Side-chain swaps in a nanobody against a YtkA-like domain

The target is a YtkA-like domain-containing protein from Gemmatimonadota.

Target sequence: MNPHGRMATLLLLSTLFAGGCRGEMETGDPGLILDLAISPTPPAVGQARLIISLEDSAGAPVDGAEILVEGNMSHAGMAPVVDTALAEGPGRYGIADFRFTMAGDWVLTLRATLPDGRWVQAGKATNVVGDMGGGR

Starting nanobody: QVQLQESGGGLVQPGGSLRLSCAASGSTDNFLIVGWYRQTPGNQRELVATITINGRTSYADSLKGRFTISRENAENTVYLQMNSLKPEDTAIYYCKYRLRDPFGNIVDYWGQGTQVTVSS

Modelled complex:
């Protein structure tokens, strides 16, 4: 009995999706990787915490960035919500009190700019629920 | 187009105060954020303070509450109040507007800078 499970045709399929980012909202330096987490999940109208990481392509933290966050809804007539993130550790940045002004579908546009002029921008979609008050 | 004029720099003794002004000409109705930056010879430009269209302010940690950014809507002017100045604050100070142009692009406009010198 000879196990030929070394036929690794499966590996070629997995790498196809990792490299195919055509049409992504991300622009700028492809060696910079932004990530966003929002707390609570899902966020509600009112205050939320944004947790942002910036890394290079090797996974090393990238410090010293200016990070602008612009929140927009798909509905016409809303002014953008604009804030900046503060450094919170190696490659970590945060906004403790980002304010979602309406329930619905939002896009957060993150723009990180380094002192050396490198930059990356990414769009991150989130749904914002109505006020979750009331103690359940 | 937007043009920015900084003013209010100059020579001051340690412990003194200065108020920088950044007056904008042209339409800034679609601004997102305004910032003050500073640069010393041989170093990268560093962020000092920002104010957003929503009035949110942010400051570099190294300032320890000595600087205050503010905006006067009627005058289309952003200020940097600098108190308790130290020799380390000696730099060229620049303002920057980031706004959305009529074509929907995000664009930065920089002023030409104003010199601040803190020496005894």
């Amino acid at each position: 009995m000879n196990p030929h499970g070394r036929m690794a045709t499966l590996l070629l399929l997995s790498t196809l999706f990792a490299g195919g980012c055509r049409g992504e909202m991300e622009t700028g330096d492809p060696g910079l990787i932004l990530d966003l987490a929002i707390s609570p999940t899902p966020p509600a109208v009112g205050q939320a915490r944004l947790i942002i990481s910036l890394e290079d392509s090797a996974g090393a933290p990238v410090d010293g960035a200016e990070i602008l966050v612009e929140g927009n809804m798909s509905h016409a007539g809303m002014a953008p919500v604009v804030d900046t993130a503060l450094a919170e550790g190696p490659g970590r940045y945060g906004i403790a009190d980002f304010r979602f002004t309406m329930a619905g579908d939002w896009v957060l546009t993150l723009r990180a700019t380094l002192p050396d002029g490198r930059w990356v921008q990414a769009g991150k979609a989130t749904n914002v629920v109505g006020d979750m008050g009331g103690g359940r | 187009q937007v043009q920015l004029q900084e003013s209010g720099g100059g020579l001051v003794q340690p412990g003194g105060s200065l108020r920088l002004s950044c007056a904008a000409s042209g339409s800034t109705d679609n601004f997102l954020i305004v910032g003050w930056y500073r640069q010393t010879p041989g170093n990268q430009r560093e962020l000092v303070a920002t104010i957003t269209i929503n009035g949110r302010t942010s400051y570099a940690d190294s300032l320890k509450g000595r600087f205050t950014i503010s905006r006067e809507n009627a005058e289309n002017t952003v200020y940097l109040q600098m108190n308790s100045l130290k020799p380390e604050d000696t730099a060229i100070y620049y303002c920057k507007y980031r706004l959305r142009d009529p074509f929907g692009n995000i664009v930065d406009y920089w002023g030409q800078g104003t010199q601040v010198t803190v020496s005894s």

The site spans target strands bearing Glu66, Leu68, Glu70, Val82, Asp83 and Arg111, and loops bearing Pro80 and Asp97. Numbering is sequential along each chain, not by an antibody scheme. All structures and binding effects here are computed and would need experimental confirmation. Each mutant is made from, and compared with, the template: the best design so far.

1. Problem: Binder Thr52, in CDR2, packs against target Val82 and hydrogen-bonds to its backbone. Would p.Thr52Leu hurt the binder's grip? Solution: Yes, predicted binding weakens greatly, and no reliable pose emerges. Leucine is bulkier and lacks a hydroxyl, so it probably fits poorly beside the target backbone.

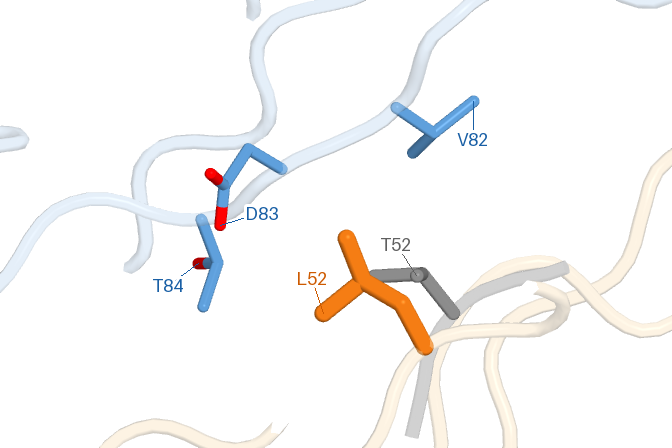
The p.Thr52Leu swap near target Val82, Asp83 and Thr84, with the old side chain gray, the new one orange and target residues blue. Only one of the repeated predictions is pictured each time, with dashes for its possible hydrogen bonds; the text goes by what most predictions agree on, which may be fewer bonds.

2. Problem: Binder Asn54, in CDR2, hydrogen-bonds to the backbone of target Pro80 and Val82. Does p.Asn54Arg reduce binding? Solution: Yes, predicted binding drops sharply, leaving the pose uncertain. A long arginine probably cannot reproduce the short amide's bonding geometry.

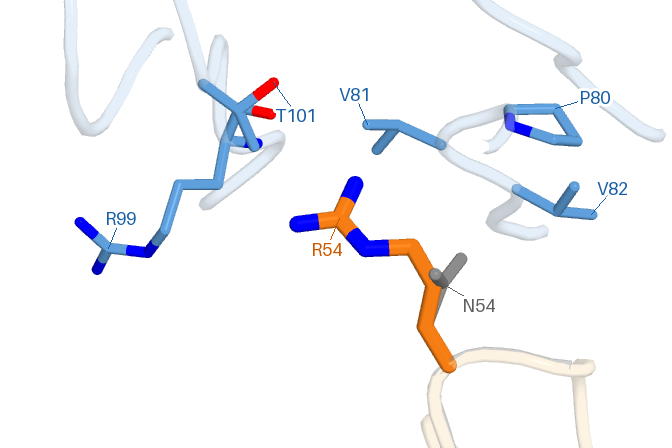
The p.Asn54Arg mutant, laid onto the template's pose, near target Pro80, Val81 and Val82.

3. Problem: Binder Thr52 meets target Val82 through packing and a hydrogen bond. After p.Thr52Ile, how well does the nanobody bind? Solution: Far less well, by prediction, with no dependable pose. Isoleucine keeps threonine's branching, which apparently cannot offset the added bulk and missing hydroxyl.

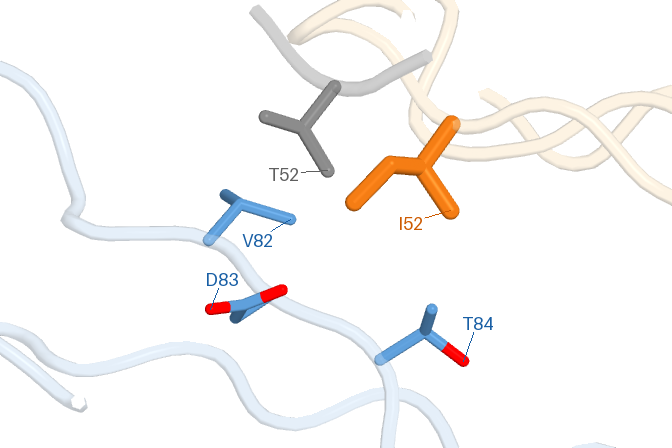
The p.Thr52Ile swap near target Val82, Asp83 and Thr84.

4. Problem: Binder Ile33, in CDR1, rests on target Leu68. What happens to affinity with p.Ile33Leu? Solution: Predicted affinity rises, and this mutant becomes the template. The pose shifts, and Leu33 touches both Glu66 and Leu68 on the target. Binder Thr52 gains packing on target Asp83, and binder Arg98 a salt bridge to target Glu66. Moving the branch outward may let the surfaces settle together better.

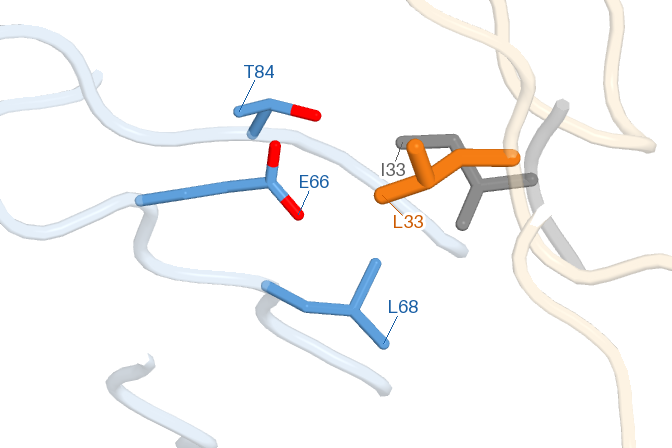
The p.Ile33Leu swap near target Glu66, Leu68 and Thr84.

5. Problem: In CDR2, binder Arg56 packs on target Asp83, forms salt bridges with Asp83 and Asp97, and hydrogen-bonds to the Asp97 backbone. Binder Tyr59 grazes target Leu86. Does p.Arg56Lys/p.Tyr59Ser tend to improve or spoil binding? Solution: It is predicted to improve it, and both swaps enter the template. Lys56 keeps the packing and salt bridges, as suits this acidic patch, but loses the backbone bond; Ser59 still only brushes Leu86. Binder Leu32 loses target Leu68, and the Arg98 bridge disappears. These contacts do not explain the gain, and neither swap can be credited alone.

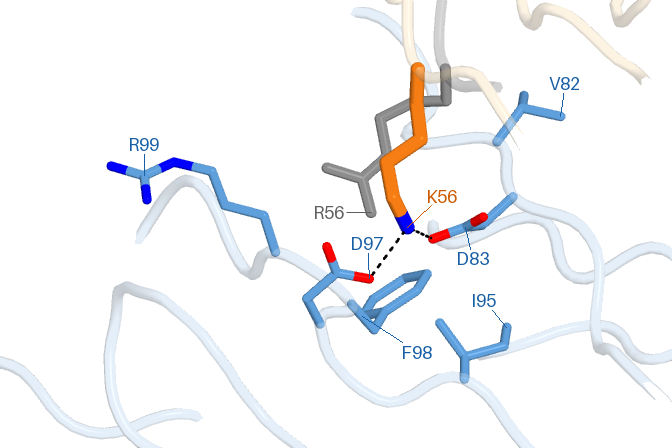
The p.Arg56Lys swap near target Asp83 and Asp97.

6. Problem: Binder Thr57 in CDR2 and Phe103 in CDR3 make no lasting target contact. Would p.Thr57Lys/p.Phe103Ser hurt the grip? Solution: No, the modelled grip improves, and both swaps are kept. Neither new residue holds the target either. Binder Leu32 regains target Leu68 and binder Arg98 regains target Glu66, while binder Thr50 stops packing on target Thr84. The benefit seems indirect and cannot be assigned to one swap.

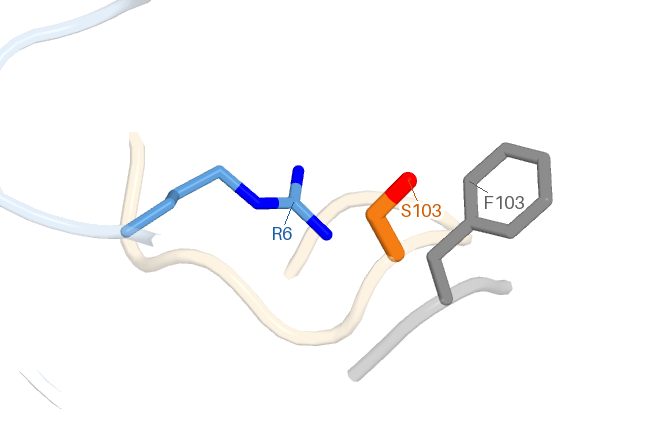
The p.Phe103Ser swap, shown with target Arg6.

7. Problem: Binder Leu32, in CDR1, packs against target Leu68. Does p.Leu32Asn reduce binding? Solution: Yes, severely in the prediction, which finds no convincing pose. A polar amide is probably a poor partner for this hydrophobic spot.

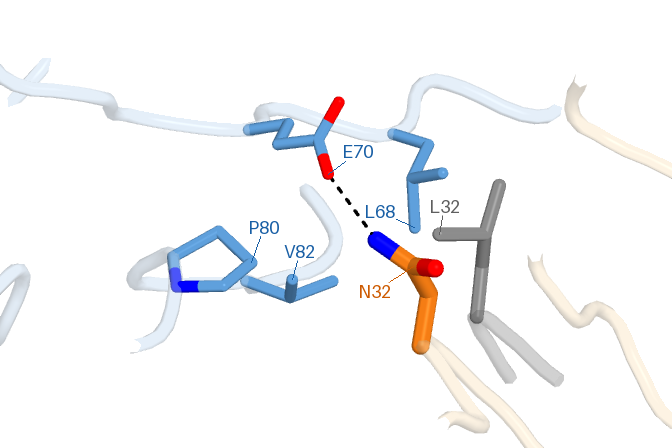
The p.Leu32Asn swap near target Leu68, Glu70, Pro80 and Val82.

8. Problem: Binder Thr52 hydrogen-bonds to the target Val82 backbone and packs on Val82 and Asp83. Binder Arg98, in CDR3, pairs with target Glu66 and hydrogen-bonds to Thr113. After p.Thr52Val/p.Arg98Asn, how well does the nanobody bind? Solution: It is expected to bind far less well. Val52 keeps the packing without the hydrogen bond, and Asn98 merely grazes target Leu68. Binder Asn54 loses its bond to target Pro80, and binder Lys56 its bridge to target Asp97. The missing hydroxyl may unsettle CDR2, but the two swaps cannot be separated.

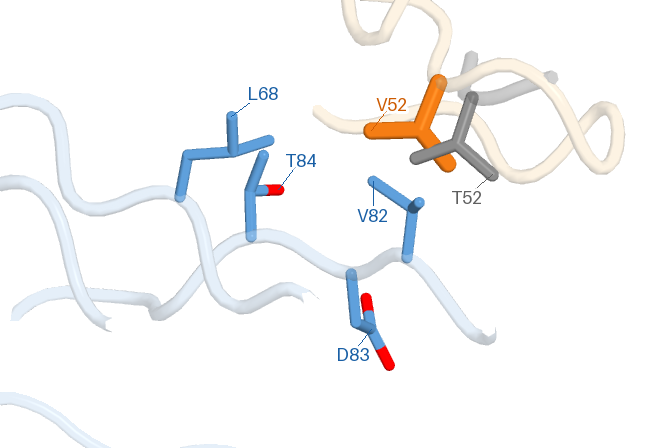
The p.Thr52Val swap near target Leu68, Val82, Asp83 and Thr84.

9. Problem: Binder Leu32 lies on target Leu68, and binder Lys96, in CDR3, forms a salt bridge with target Glu66. What happens to affinity with p.Leu32Arg/p.Lys96Tyr? Solution: Predicted affinity falls steeply, and no trustworthy pose remains. One swap puts charge at a hydrophobic contact and the other removes a charge pair; either could be responsible.

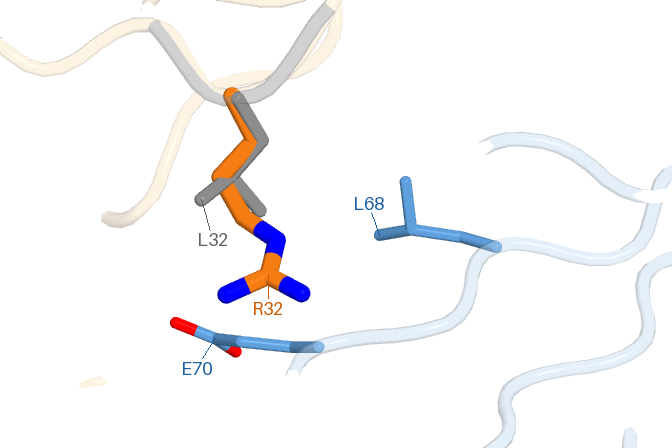
The p.Leu32Arg swap, laid onto the template's pose, near target Leu68 and Glu70.

10. Problem: Binder Asn105, in CDR3, has no stable target contact. Does p.Asn105Asp tend to improve or spoil binding? Solution: The prediction suggests neither, so the template stands. Asp105 also finds no steady partner, which may be why its charge matters little.

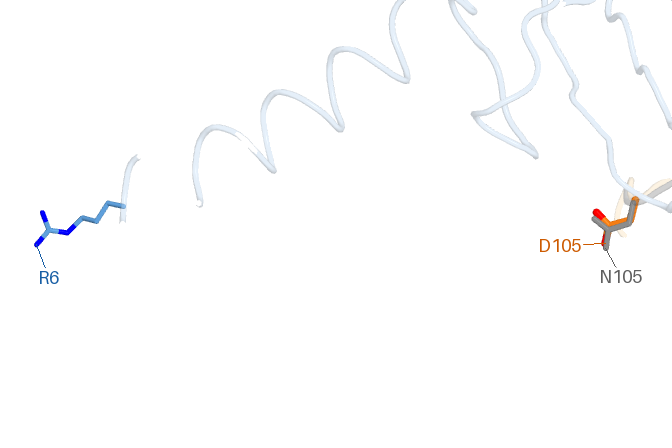
The p.Asn105Asp swap, shown with target Arg6.

11. Problem: In CDR2, binder Ile53 packs on target Val82, and binder Asn54 bonds to the target backbone at Pro80 and Val82. Would p.Ile53Leu/p.Asn54Thr hurt the grip? Solution: Yes, the computed grip is much weaker. Both new residues pack on Val82, but Thr54 keeps only the Val82 hydrogen bond. Binder Thr50 loses a bond to target Thr84, and binder Lys56 its bridge to target Asp97. Threonine probably cannot span both backbone sites, though Leu53 may share the blame.

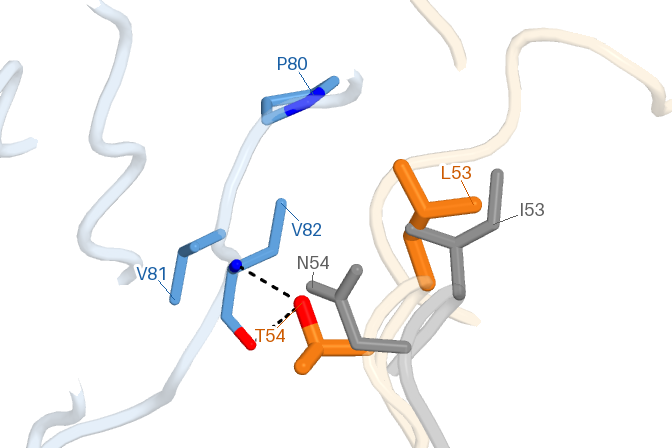
The p.Ile53Leu/p.Asn54Thr swaps near target Pro80, Val81 and Val82.

12. Problem: Binder Leu33 touches target Leu68, and binder Thr50, in CDR2, hydrogen-bonds to target Thr84. Does p.Leu33Ile/p.Thr50Glu reduce binding? Solution: Yes, predicted binding is greatly reduced. Ile33 packs on target Leu68 and Val82, and Glu50 bonds to and packs on Thr84. However, binder Leu32 and Tyr37 lose their packing on target Leu68 and Glu66 respectively, and binder Thr52 loses its backbone bond. Undoing the earlier leucine gain may contribute, as may adding negative charge near an acidic surface.

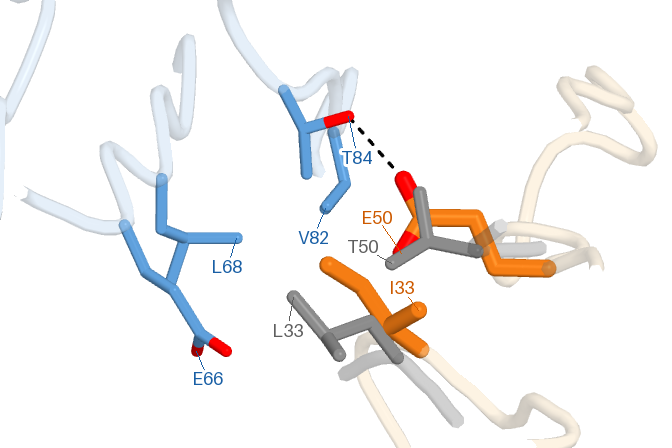
The p.Leu33Ile/p.Thr50Glu swaps near target Glu66, Leu68, Val82 and Thr84.

13. Problem: Binder Thr52 sits against target Val82 and Asp83, bonding to the Val82 backbone, while binder Ser103 has no steady partner. After p.Thr52Pro/p.Ser103Arg, how well does the nanobody bind? Solution: Much less well, by prediction, with no credible pose. Proline removes the hydroxyl and constrains the backbone, making it the likelier cause, although Arg103 is not tested alone.

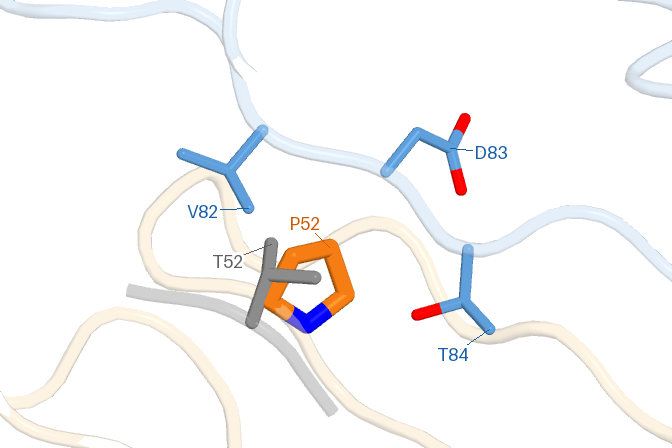
The p.Thr52Pro swap near target Val82, Asp83 and Thr84.

14. Problem: Binder Arg98 forms a salt bridge with target Glu66 and a hydrogen bond with Thr113. What happens to affinity with p.Arg98Ser? Solution: Predicted affinity rises, making this mutant the template. Ser98 only skims target Leu68 and Arg111, and the pose shifts. Binder Leu32 gains packing on target Glu70 and Val82, and binder Leu33 on target Thr84. Binder Thr50 and Thr52 lose their hydrogen bonds, and Thr52 leaves target Asp83. Removing a large cation near target Arg111 may ease repulsion and let CDR1 pack better.

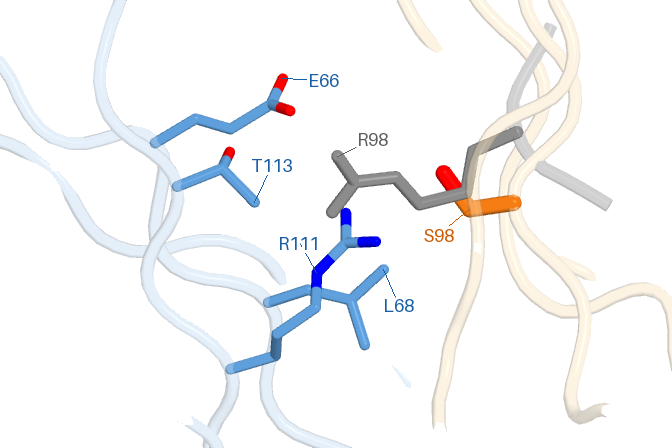
The p.Arg98Ser swap near target Glu66, Leu68, Arg111 and Thr113.

15. Problem: Binder Asn54 bonds to the backbone of target Pro80 and Val82. Binder Ile106, in CDR3, packs on target Arg111 and makes backbone hydrogen bonds with Arg111 and Gln121. Does p.Asn54Tyr/p.Ile106Val tend to improve or spoil binding? Solution: It is predicted to spoil it badly. Tyr54 packs on target Val81 and Val82 but bonds only to Pro80, and Val106 loses Gln121. As the pose shifts, binder Leu32, Thr52 and Arg100 lose target Glu70, Val82 and Thr109 respectively. Ring packing seems a poor substitute for asparagine's paired bonds, though Val106 may also cost something.

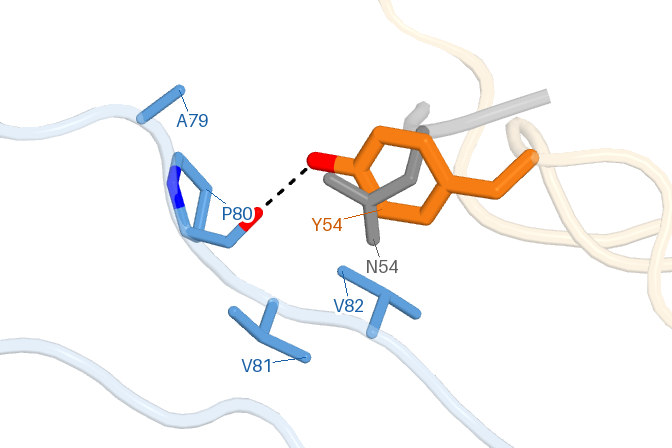
The p.Asn54Tyr swap near target Ala79, Pro80, Val81 and Val82.

16. Problem: Binder Ile53 packs on target Val82. Would p.Ile53Val hurt the grip? Solution: No, predicted binding holds about steady, and the template is unchanged. Val53 keeps the contact, so isoleucine's extra carbon appears dispensable.

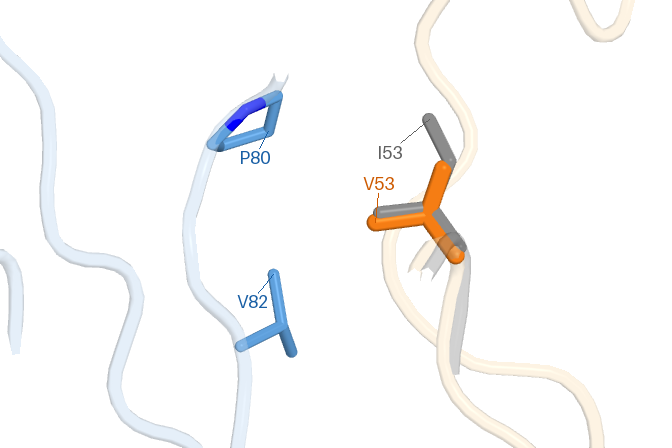
The p.Ile53Val swap near target Pro80 and Val82.

The best design overall is mutant 14, carrying p.Ile33Leu/p.Arg56Lys/p.Thr57Lys/p.Tyr59Ser/p.Arg98Ser/p.Phe103Ser. It is predicted to bind far better than the starting nanobody, with a confidently modelled interface.

Final sequence: QVQLQESGGGLVQPGGSLRLSCAASGSTDNFLLVGWYRQTPGNQRELVATITINGKKSSADSLKGRFTISRENAENTVYLQMNSLKPEDTAIYYCKYSLRDPSGNIVDYWGQGTQVTVSS

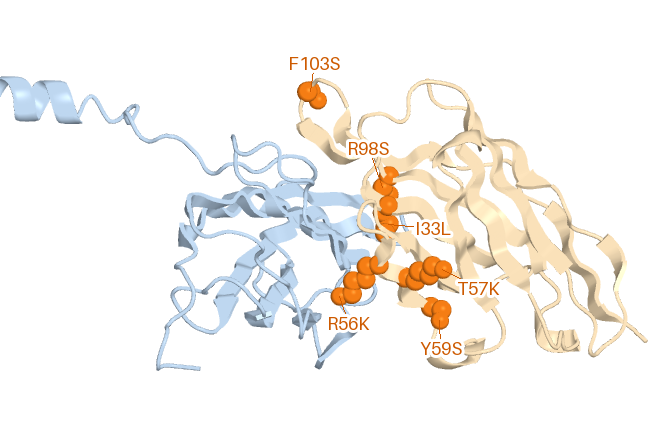
The final complex, with the target pale blue, the binder pale orange and side chains that differ from the start as orange spheres.

For this target, the predictions favor hydrophobic binder residues over target Leu68 and Val82: leucine at 32 and 33, and isoleucine or valine at 53. Beside them, they favor small polar residues. Asn54 bonds to the target backbone at both Pro80 and Val82, and Thr52 is preferred to every nonpolar replacement tried, although its own hydrogen bond is absent from the final pose.

The favored design places positive charges opposite the target's acids: binder Lys56 at Asp83, Lys96 at Glu66 and Arg100 at Glu70. Binder Tyr37 also bonds to target Glu66, while binder Ile106 and Asp108 hold target Arg111. At binder position 98, small serine is preferred to arginine despite the lost salt bridge.

The predictions argue against polar or charged residues at binder position 32, against replacing Thr52 or Asn54 and, less certainly because they occur only in double mutants, against glutamate at 50 or losing the positive charge at 96.